A phenylalanine in one of the helices of the Bacillus lipoprotein YteS, flanked by a proline and by leucine and isoleucine side chains, marked the site addressed by the nanobody studied here. All structures and effects on binding described below came from a structure prediction model, and none was measured in the laboratory.

The target sequence was: MKKTVFLTAVMMLLTSCGKADSARTDVFIFSDASAEISGNIEKAAGKQHLSAKFFPASPEKLLVEIAAKEGDLYIVPEEMFKPFFDPEGLRPLGSHPGDGEPYTAAGSDGEKRVYAAVLNKGEKRLNGYTFQLNTDMAAFIPIYAKKTDEAMDLIEALRGQ

The starting nanobody was: QLQLVESGGGLVQPGGSLRLSCAASGFTFSKSLMAWVRQPHGKGLEYIATIYDDGITKYYSDSVKGRFTISRDNAKNTLYLQMNSLKPEDTAMYYCARLGFASIIDNDYKGQGTQVTVSS

Modelled complex:
Amino acid sequence: MKKTVFLTAVMMLLTSCGKADSARTDVFIFSDASAEISGNIEKAAGKQHLSAKFFPASPEKLLVEIAAKEGDLYIVPEEMFKPFFDPEGLRPLGSHPGDGEPYTAAGSDGEKRVYAAVLNKGEKRLNGYTFQLNTDMAAFIPIYAKKTDEAMDLIEALRGQ
Amino acid sequence: QLQLVESGGGLVQPGGSLRLSCAASGFTFSKSLMAWVRQPHGKGLEYIATIYDDGITKYYSDSVKGRFTISRDNAKNTLYLQMNSLKPEDTAMYYCARLGFASIIDNDYKGQGTQVTVSS
């Protein structure tokens, strides 16, 4: 009951605020990282028509945002992602899986596809800014996402590092 | 069509144990990721534990790790939660869930629940 009410309130707030944001790709980042790290990600996102939103690294908060059908690209701690991995709810990434690549499953055509990318702990670069991931992260695109091409381009830019 | 029926809840004293069961039907249980979540009265849902279809890969929230054990019997389409060392803060409605992004998006992921009350 209360989660349903909370989800409705969050949905209404995002909808009422969001006309300028609907032109941008929404990147949802789940991390308890410092404000400096989140600020650099926000600056980098602003240079590419991206809207970066920062959330506590909480499984419950992840479920709330997915249930609200918000966000185009999710970046969450890998250990937080593993309990919820579900290819049916995710868009396949366009890469052919390598041997032993995690987060693979057969698509509707029977071909194996990757449904989430691992962003290893460490320094990352985007649009001339650097930021630090304090843990391995999973990056994925929910099946309801609207800015899918942009989200895939961002995953590709980050996973190559 | 999906049905998840939880049972085994009740009133128990602090330090006690309960075993919850969940009978599943209307989907291929043996190929589904399954979970337990709980909702304390007046609060939101809390993630408890997940078990993969292999019956071996398991994850637990920090609030229950070491006290609760998730398990499954794919031949009987049944999910279990063994709860030991129960505390008053474990008092909640407990739900069996098919917890994956598709189920969450479709809002068809949990049953009706079974009440667990831990009180002296």
């Amino acid at each position: 009951m209360k989660k349903t009410v909370f989800l409705t309130a969050v949905m209404m707030l995002l909808t009422s605020c969001g006309k300028a944001d609907s032109a941008r790709t929404d990147v949802f980042i789940f991390s308890d990282a410092s404000a400096e790290i989140s600020g650099n990600i926000e600056k980098a996102a602003g240079k590419q028509h991206l809207s970066a939103k920062f959330f506590p690294a909480s499984p419950e908060k992840l479920l709330v945002e997915i249930a609200a059908k918000e966000g185009d690209l999710y970046i969450v701690p890998e250990e937080m992602f593993k309990p919820f991995f579900d290819p049916e709810g995710l868009r396949p990434l366009g890469s052919h899986p390598g041997d032993g690549e995690p987060y693979t499953a057969a698509g509707s055509d029977g071909e194996k596809r990757v449904y989430a990318a691992v962003l290893n702990k460490g320094e990352k670069r985007l649009n001339g800014y650097t930021f630090q991931l304090n843990t391995d992260m999973a990056a994925f695109i929910p099946i309801y996402a609207k800015k899918t091409d942009e989200a895939m381009d961002l995953i590709e830019a980050l996973r190559g590092q | 069509q999906l049905q998840l029926v939880e049972s085994g809840g009740g009133l128990v004293q602090p330090g006690g144990s309960l075993r919850l069961s969940c009978a599943a039907s209307g989907f291929t249980f043996s190929k589904s990721l399954m979970a337990w979540v709980r909702q304390p009265h007046g609060k939101g849902l809390e993630y408890i534990a997940t078990i993969y279809d292999d019956g071996i890969t398991k994850y637990y929230s920090d609030s229950v790790k070491g006290r609760f054990t998730i398990s499954r019997d794919n031949a009987k389409n049944t999910l279990y939660l063994q709860m030991n060392s129960l505390k008053p803060e474990d008092t909640a409605m407990y739900y069996c869930a098919r917890l994956g992004f598709a189920s969450i998006i479709d809002n068809d992921y949990k049953g009706q629940g079974t009440q667990v009350t831990v009180s002296s």

Residues were numbered sequentially along each chain, not by an antibody scheme. The binder's CDR3 loop set Phe101 in a pocket lined by target Leu62, Ile66, Phe81, Phe84, Gly89, Leu90 and Phe140, with binder Leu99, Ile104 and Ile105 covering the adjacent surface. Binder Tyr47 lay against target Pro59 and Phe84 and made a backbone hydrogen bond to target Glu60, while binder Thr50, Tyr52 and Tyr59 gathered around target Lys82 and Pro83. Each mutant was made from, and compared with, the best design so far, termed the baseline.

The Thr50Val + Tyr59Gln + Ala102Asn mutant was predicted to bind far more weakly than the baseline. Thr50 and Tyr59 had both touched target Pro83, and Ala102 had made a backbone hydrogen bond to target Asp86. The mutant could not be placed reliably on the target, so the loss could not be traced to any one mutation.

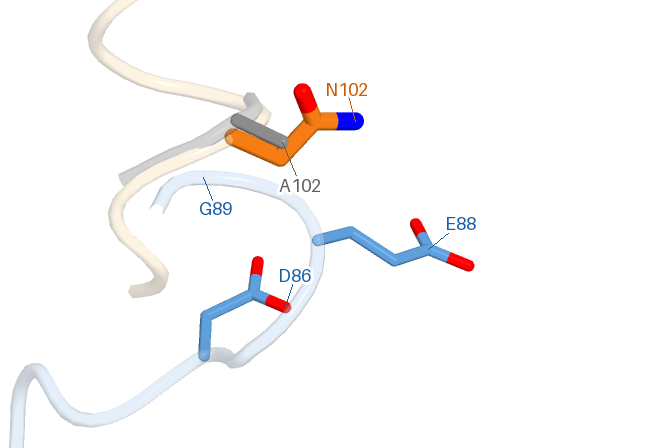
Ala102Asn is shown near target Asp86, Glu88 and Gly89, with the old side chain in gray, the new one in orange and target residues in blue. Here and below, any dashes link polar atoms that lie close in one sampled model; the text follows the consensus of the predictions, so the two can differ.

Under Phe101Leu, modelled affinity went down. Leucine kept target Ile66, Phe84, Leu90 and Phe140 but no longer reached Leu62, Phe81 or Gly89, and its backbone hydrogen bond moved from target Asp86 to the main chain of Phe84. The pose shifted, and binder Tyr47 lost its bond to target Glu60. With its neighbours unchanged, the smaller side chain probably left the pocket underfilled.

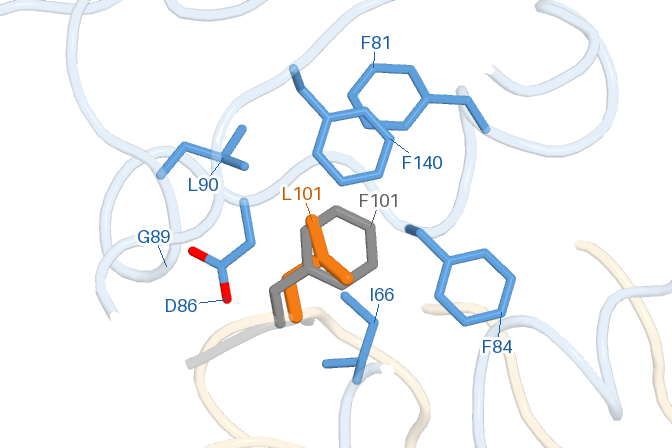
Phe101Leu is shown among target Ile66, Phe81, Phe84, Leu90 and Phe140.

According to the structural model, Gly100Thr + Phe101Leu + Ala102Lys left binding about the same, and the starting design remained the baseline. Leu101 and the pose changed much as before. However, Thr100 formed a hydrogen bond to target Asp86, which glycine had only grazed, and Lys102 lay along target Asp86, Glu88 and Gly89. A hydroxyl and a positive charge both suit this acidic rim, and together they may have offset the cost of the leucine.

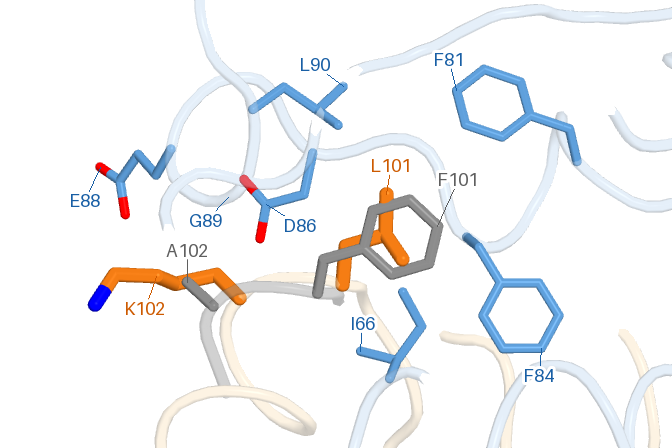
Phe101Leu and Ala102Lys are shown with target Ile66, Phe84, Asp86 and Glu88.

The Ala102Tyr mutant was expected to bind more weakly than the baseline. Tyrosine made the same backbone hydrogen bond to target Asp86 and the same contact with Glu88 as alanine. The ring thus found no new partner, although the contacts did not explain why it did harm.

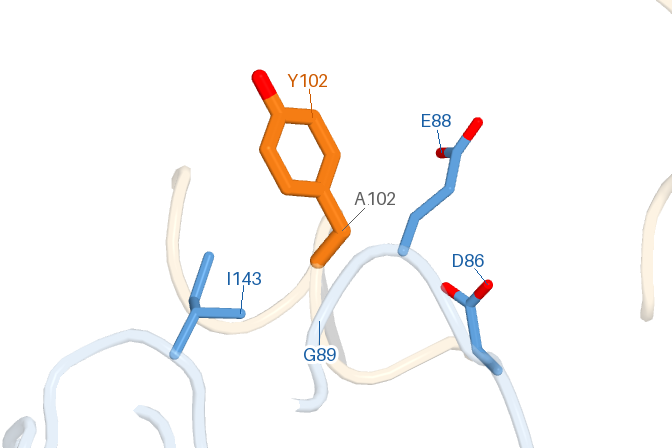
Ala102Tyr is shown beside target Asp86, Glu88, Gly89 and Ile143.

With Thr50Ile + Tyr52Phe + Ser103Ile, computed affinity fell sharply. Thr50 had touched target Pro83, Tyr52 had hydrogen-bonded to the backbone of target Lys82, and Ser103 had scarcely met the target. Each mutation removed a hydroxyl, and phenylalanine could not have kept the bond made by Tyr52, but without a trustworthy pose the cause remained open.

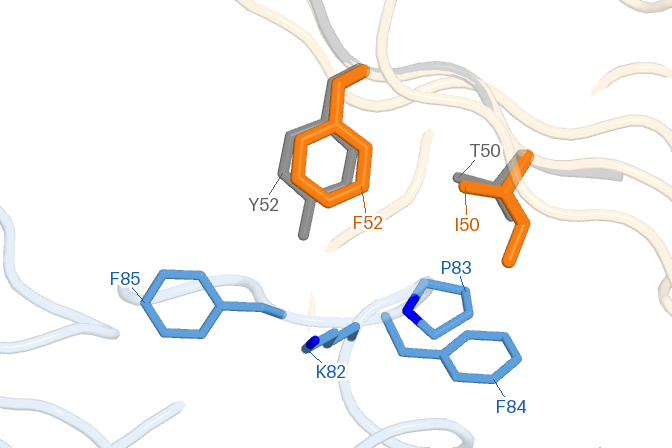
Tyr52Phe and Thr50Ile are laid onto the earlier design's pose beside target Lys82, Pro83, Phe84 and Phe85.

In the model, Tyr59Arg + Phe101Trp + Ile105Asp greatly decreased binding. No dependable complex emerged, leaving only the old contacts as a guide. Arginine would bring a like charge toward target Lys82, tryptophan might overfill the pocket, and aspartate would put a charge where isoleucine had met target Ile66, Lys69 and Tyr144. Any of these could have contributed.

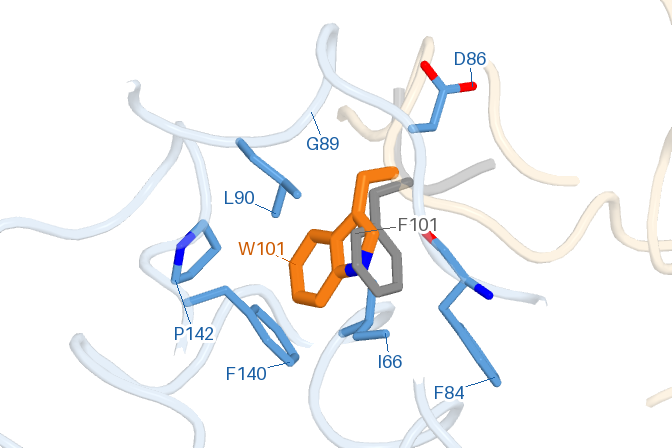
Phe101Trp is shown with target Ile66, Phe84, Leu90, Phe140 and Pro142.

The Leu33Glu + Leu99Met + Phe101Leu mutant was predicted to bind on par with the baseline and was not carried forward. In a shifted pose, Glu33 rested on target Pro83, and Met99 exchanged target Leu63 for Pro83 while keeping Phe84. Binder Ile104 also reached Phe84. These gains may have balanced the reduced reach of Leu101 and the release of target Lys82 by binder Tyr52 and Tyr59.

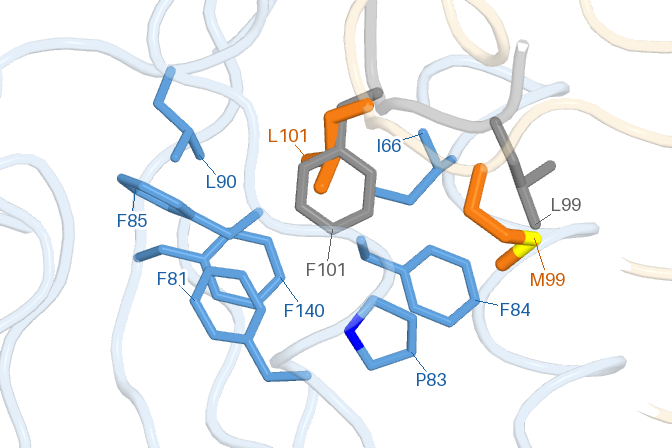
Phe101Leu and Leu99Met are shown with target Ile66, Pro83, Phe84, Leu90 and Phe140.

Under Leu99Tyr, predicted affinity declined. Tyrosine touched target Leu63 and Phe84, as leucine had, but binder Phe101 lost target Leu62, and binder Glu46 came close to the like charge of target Glu60. In this setting the larger ring seemed to disturb its surroundings without adding a partner of its own.

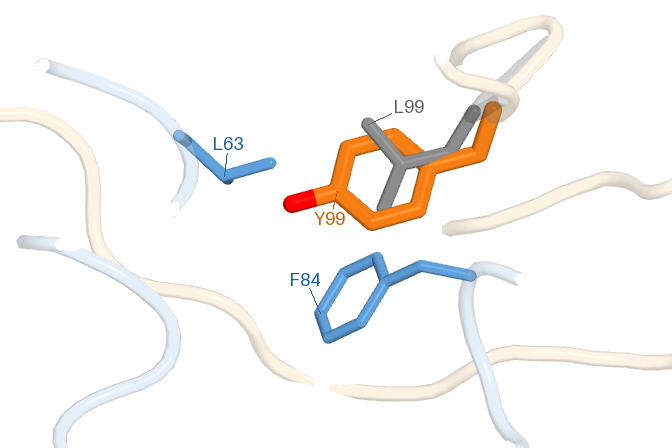
Leu99Tyr is shown with target Leu63 and Phe84.

The structural model indicated that Thr50Glu reduced binding severely. Threonine had sat against target Pro83, whereas glutamate only brushed Phe84. Binder Tyr47 lost its hold on target Glu60 and Phe84, and binder Tyr59 left target Lys82. A carboxylate is costly to strip of water, and this nonpolar patch probably offered nothing in return.

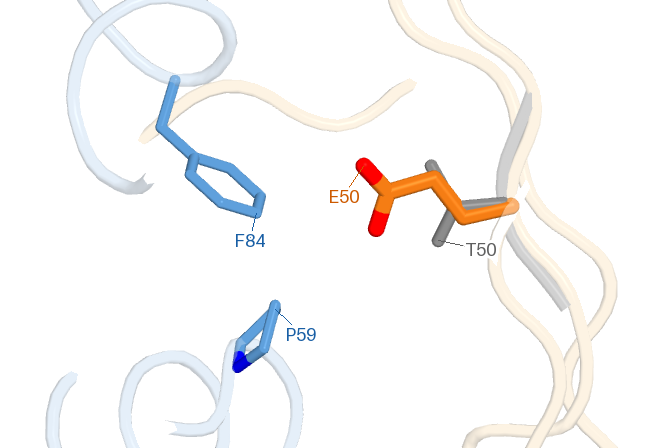
Thr50Glu is shown near target Pro59 and Phe84, with the old binder laid onto the new pose.

The Leu33Met mutant was expected to show weaker binding than the baseline. Methionine settled against target Pro83 and Phe84, which leucine had hardly reached. Meanwhile binder Thr50 lost Pro83, and binder Tyr47 traded target Glu60 and Phe84 for Leu63. The closer fit at position 33 apparently did not repay the rearrangement around it.

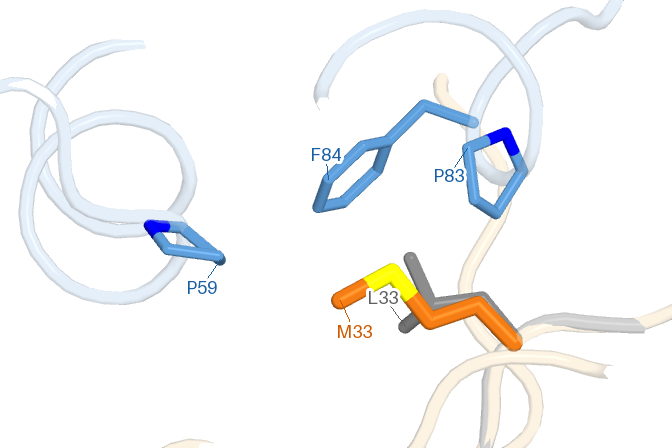
Leu33Met is shown near target Pro59, Pro83 and Phe84, with the old binder laid onto the new pose.

Under Ser103Asp, modelled affinity went up, and this mutant became the baseline. Serine had made only glancing contact with target Asp86, and aspartate now placed a negative charge near that same acidic residue. Such a pairing would ordinarily repel, so the contacts did not explain the gain.

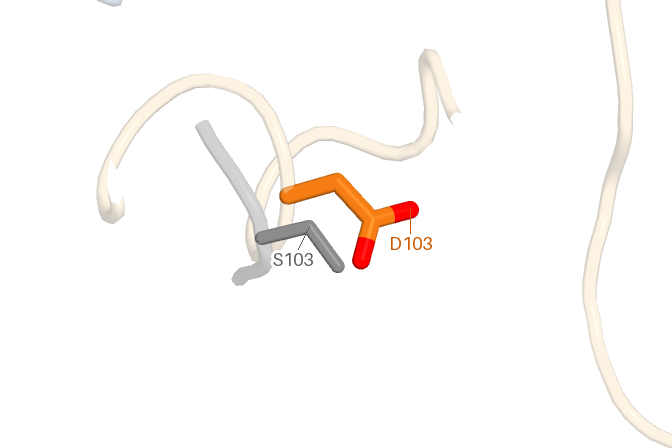
Ser103Asp is shown alone, no target residue being close enough to draw.

According to the model, Tyr52Glu + Leu99Val + Phe101Val greatly weakened binding relative to the new baseline. Glu52 lost the hydrogen bond to target Lys82 and found no stable partner. Val99 kept target Phe84 but not Leu63, and Val101 fell short of target Leu62, Phe81 and Phe140. The valines were plausibly too short for this hydrophobic surface, though their effect could not be separated from that of the glutamate.

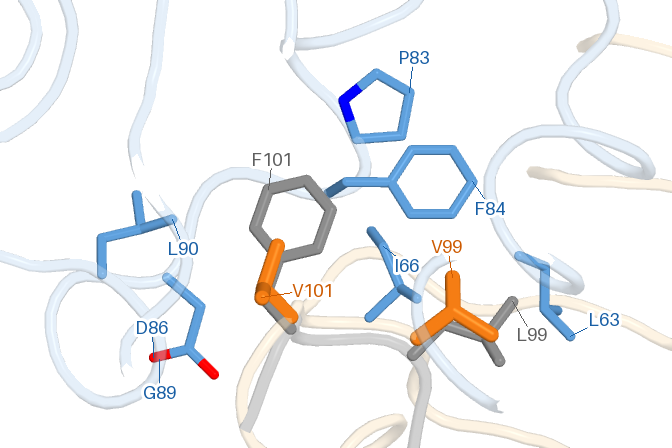
Phe101Val and Leu99Val are shown with target Leu63, Ile66, Phe84 and Leu90.

The Tyr59Leu + Asp103Ser + Ile104Arg mutant was predicted to bind much more weakly than the baseline. Its position on the target was uncertain. Besides reversing the favourable Ser103Asp mutation, it removed an aromatic ring from target Lys82 and Pro83 and introduced a charge where Ile104 had covered target Leu63, Ile66 and Ala67. That nonpolar helix face would probably suit arginine poorly, but no mutant tested this alone.

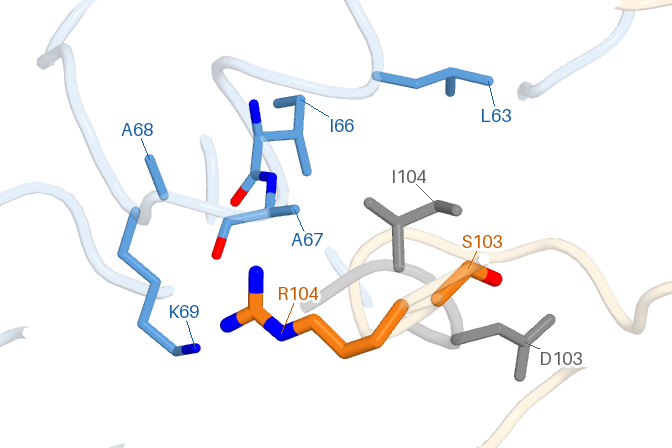
Ile104Arg and Asp103Ser are laid onto the earlier design's pose near target Leu63, Ile66, Ala67 and Lys69.

When Phe101Leu was made on the Asp103 baseline, computed affinity dropped steeply. Leucine again gave up target Leu62 and Phe81 and the backbone bond to Asp86, and the shifted pose separated binder Tyr47 from target Glu60 and binder Thr50 from target Pro83. Asp103 evidently did not compensate for the smaller pocket residue.

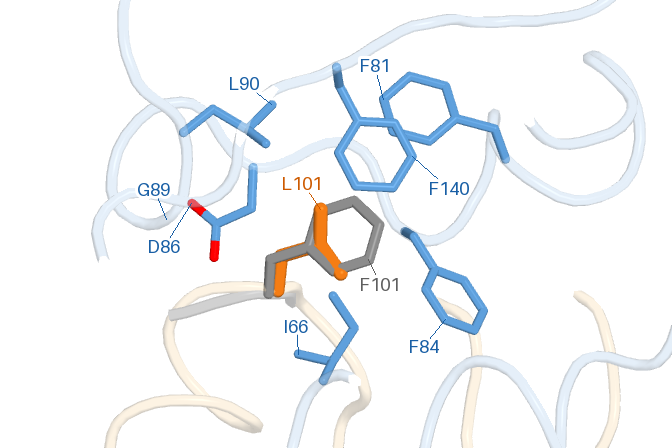
Phe101Leu is shown with target Ile66, Phe81, Phe84, Asp86, Leu90 and Phe140.

In the structural model, Ala102Tyr on this baseline decreased binding greatly. This time the pose moved, and tyrosine left target Asp86 and Glu88 for Ile143. Binder Phe101 lost target Leu62, and binder Ile105 lost target Ile66, suggesting that the rigid ring was accommodated at the expense of the rest of the loop.

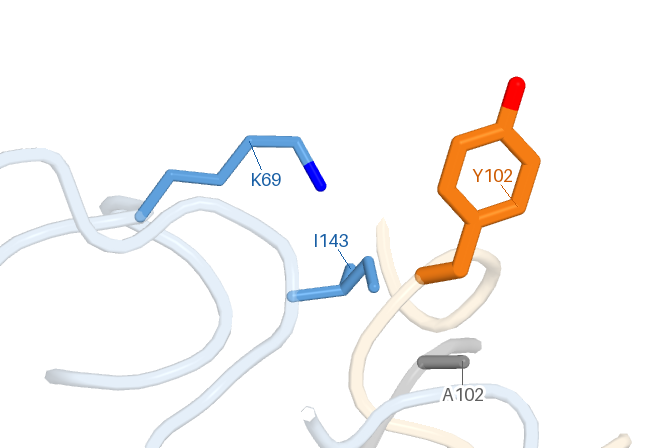
Ala102Tyr is shown near target Lys69 and Ile143, with the old binder laid onto the new pose.

The Gly100Val mutant was expected to bind far more weakly than the baseline. Valine pressed against target Asp86, while binder Tyr47 lost target Glu60 and Phe84 and binder Thr50 lost target Pro83. The similarly shaped threonine had been tolerated in a combined mutant, where it hydrogen-bonded to Asp86. Valine may have covered the carboxylate without offering it any such partner.

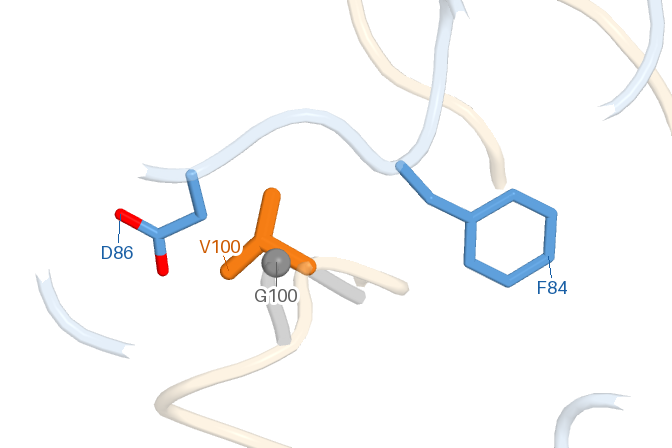
Gly100Val is shown beside target Phe84 and Asp86.

Under Leu33Tyr + Leu99Tyr + Phe101Leu, predicted affinity rose, and the mutant became the baseline. In a shifted pose, Tyr33 lay over target Lys82 and Pro83 where leucine had touched Phe84. Tyr99 left target Leu63, spanned Pro59, Pro83 and Phe84, and hydrogen-bonded to the backbone of Pro59. Leu101 contacted target Ile66, Phe84, Gly89 and Leu90, and binder Tyr52 gained a bond to the backbone of target Glu79.

Leu99Tyr and Phe101Leu had each been unfavourable alone, so their effects appeared to depend on context. Aromatic rings stack well on proline, and the smaller pocket residue may have allowed a pose in which both tyrosines could exploit this. Leu33Tyr was never tested alone, and the gain could be assigned only to the combination.

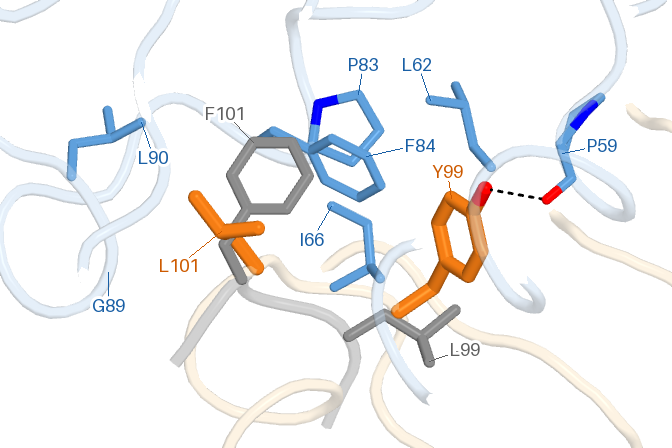
Phe101Leu and Leu99Tyr are shown with target Pro59, Ile66, Pro83, Phe84 and Leu90.

According to the model, Ile105Thr sharply decreased binding, and the mutation was not retained. Threonine still touched target Tyr144, but the backbone hydrogen bond that Ile105 made to target Lys69 in this baseline disappeared. The larger nonpolar side chain may have held the main chain in position for that bond.

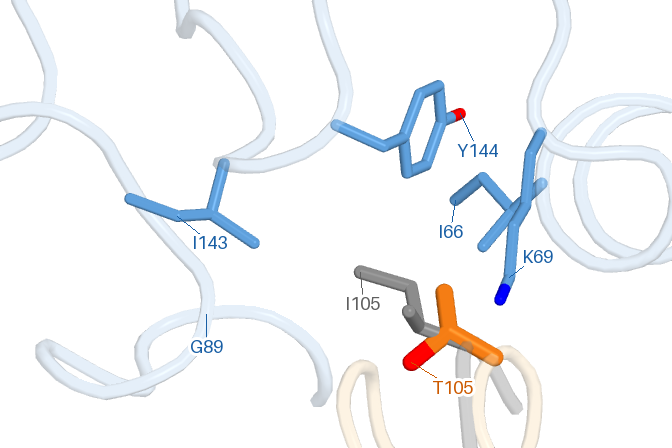
Ile105Thr is shown with target Ile66, Lys69, Ile143 and Tyr144.

The best design overall therefore carried Leu33Tyr + Leu99Tyr + Phe101Leu + Ser103Asp. It was predicted to bind far better than the starting nanobody, and its interface was modelled with confidence.

Its sequence was: QLQLVESGGGLVQPGGSLRLSCAASGFTFSKSYMAWVRQPHGKGLEYIATIYDDGITKYYSDSVKGRFTISRDNAKNTLYLQMNSLKPEDTAMYYCARYGLADIIDNDYKGQGTQVTVSS

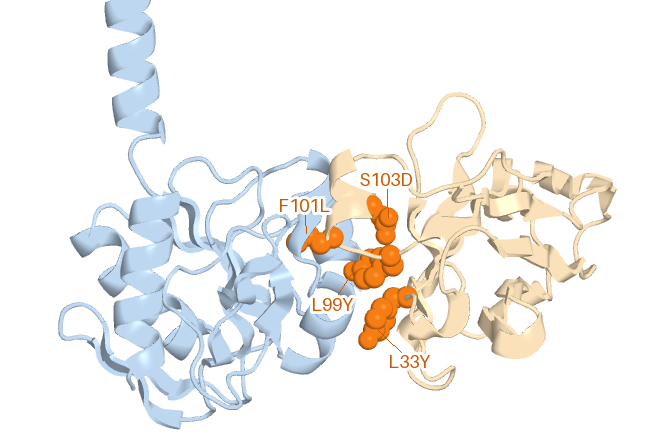
The whole final complex is shown with the target in pale blue, the binder in pale orange and the side chains that differ from the start as orange spheres.

Taken together, the predictions favoured a binder that surrounded target Phe84 with nonpolar side chains and covered the nearby prolines with tyrosines. Binder Tyr33, Tyr52, Tyr59 and Tyr99 shared target Pro59 and Pro83, with Tyr52 and Tyr99 also bonding to the target backbone, and binder Tyr47 lay on target Glu60 and Leu63. Binder position 101 needed a hydrophobic residue: phenylalanine was preferred in the original setting, and leucine was part of an improvement only alongside Tyr33 and Tyr99. Isoleucines at binder positions 104 and 105 completed the interface, and aspartate was favoured at 103 for reasons the contacts did not reveal.

The predictions disfavoured glutamate at binder position 50, methionine at 33, valine at 100, tyrosine at 102 and threonine at 105. Charges at 104 or 105 and valine or tryptophan at 101 also fared poorly, though only combined mutants tested them. Positions 33, 99 and 101 were best treated as a set, since mutations that lowered modelled affinity singly formed part of a combination that raised it.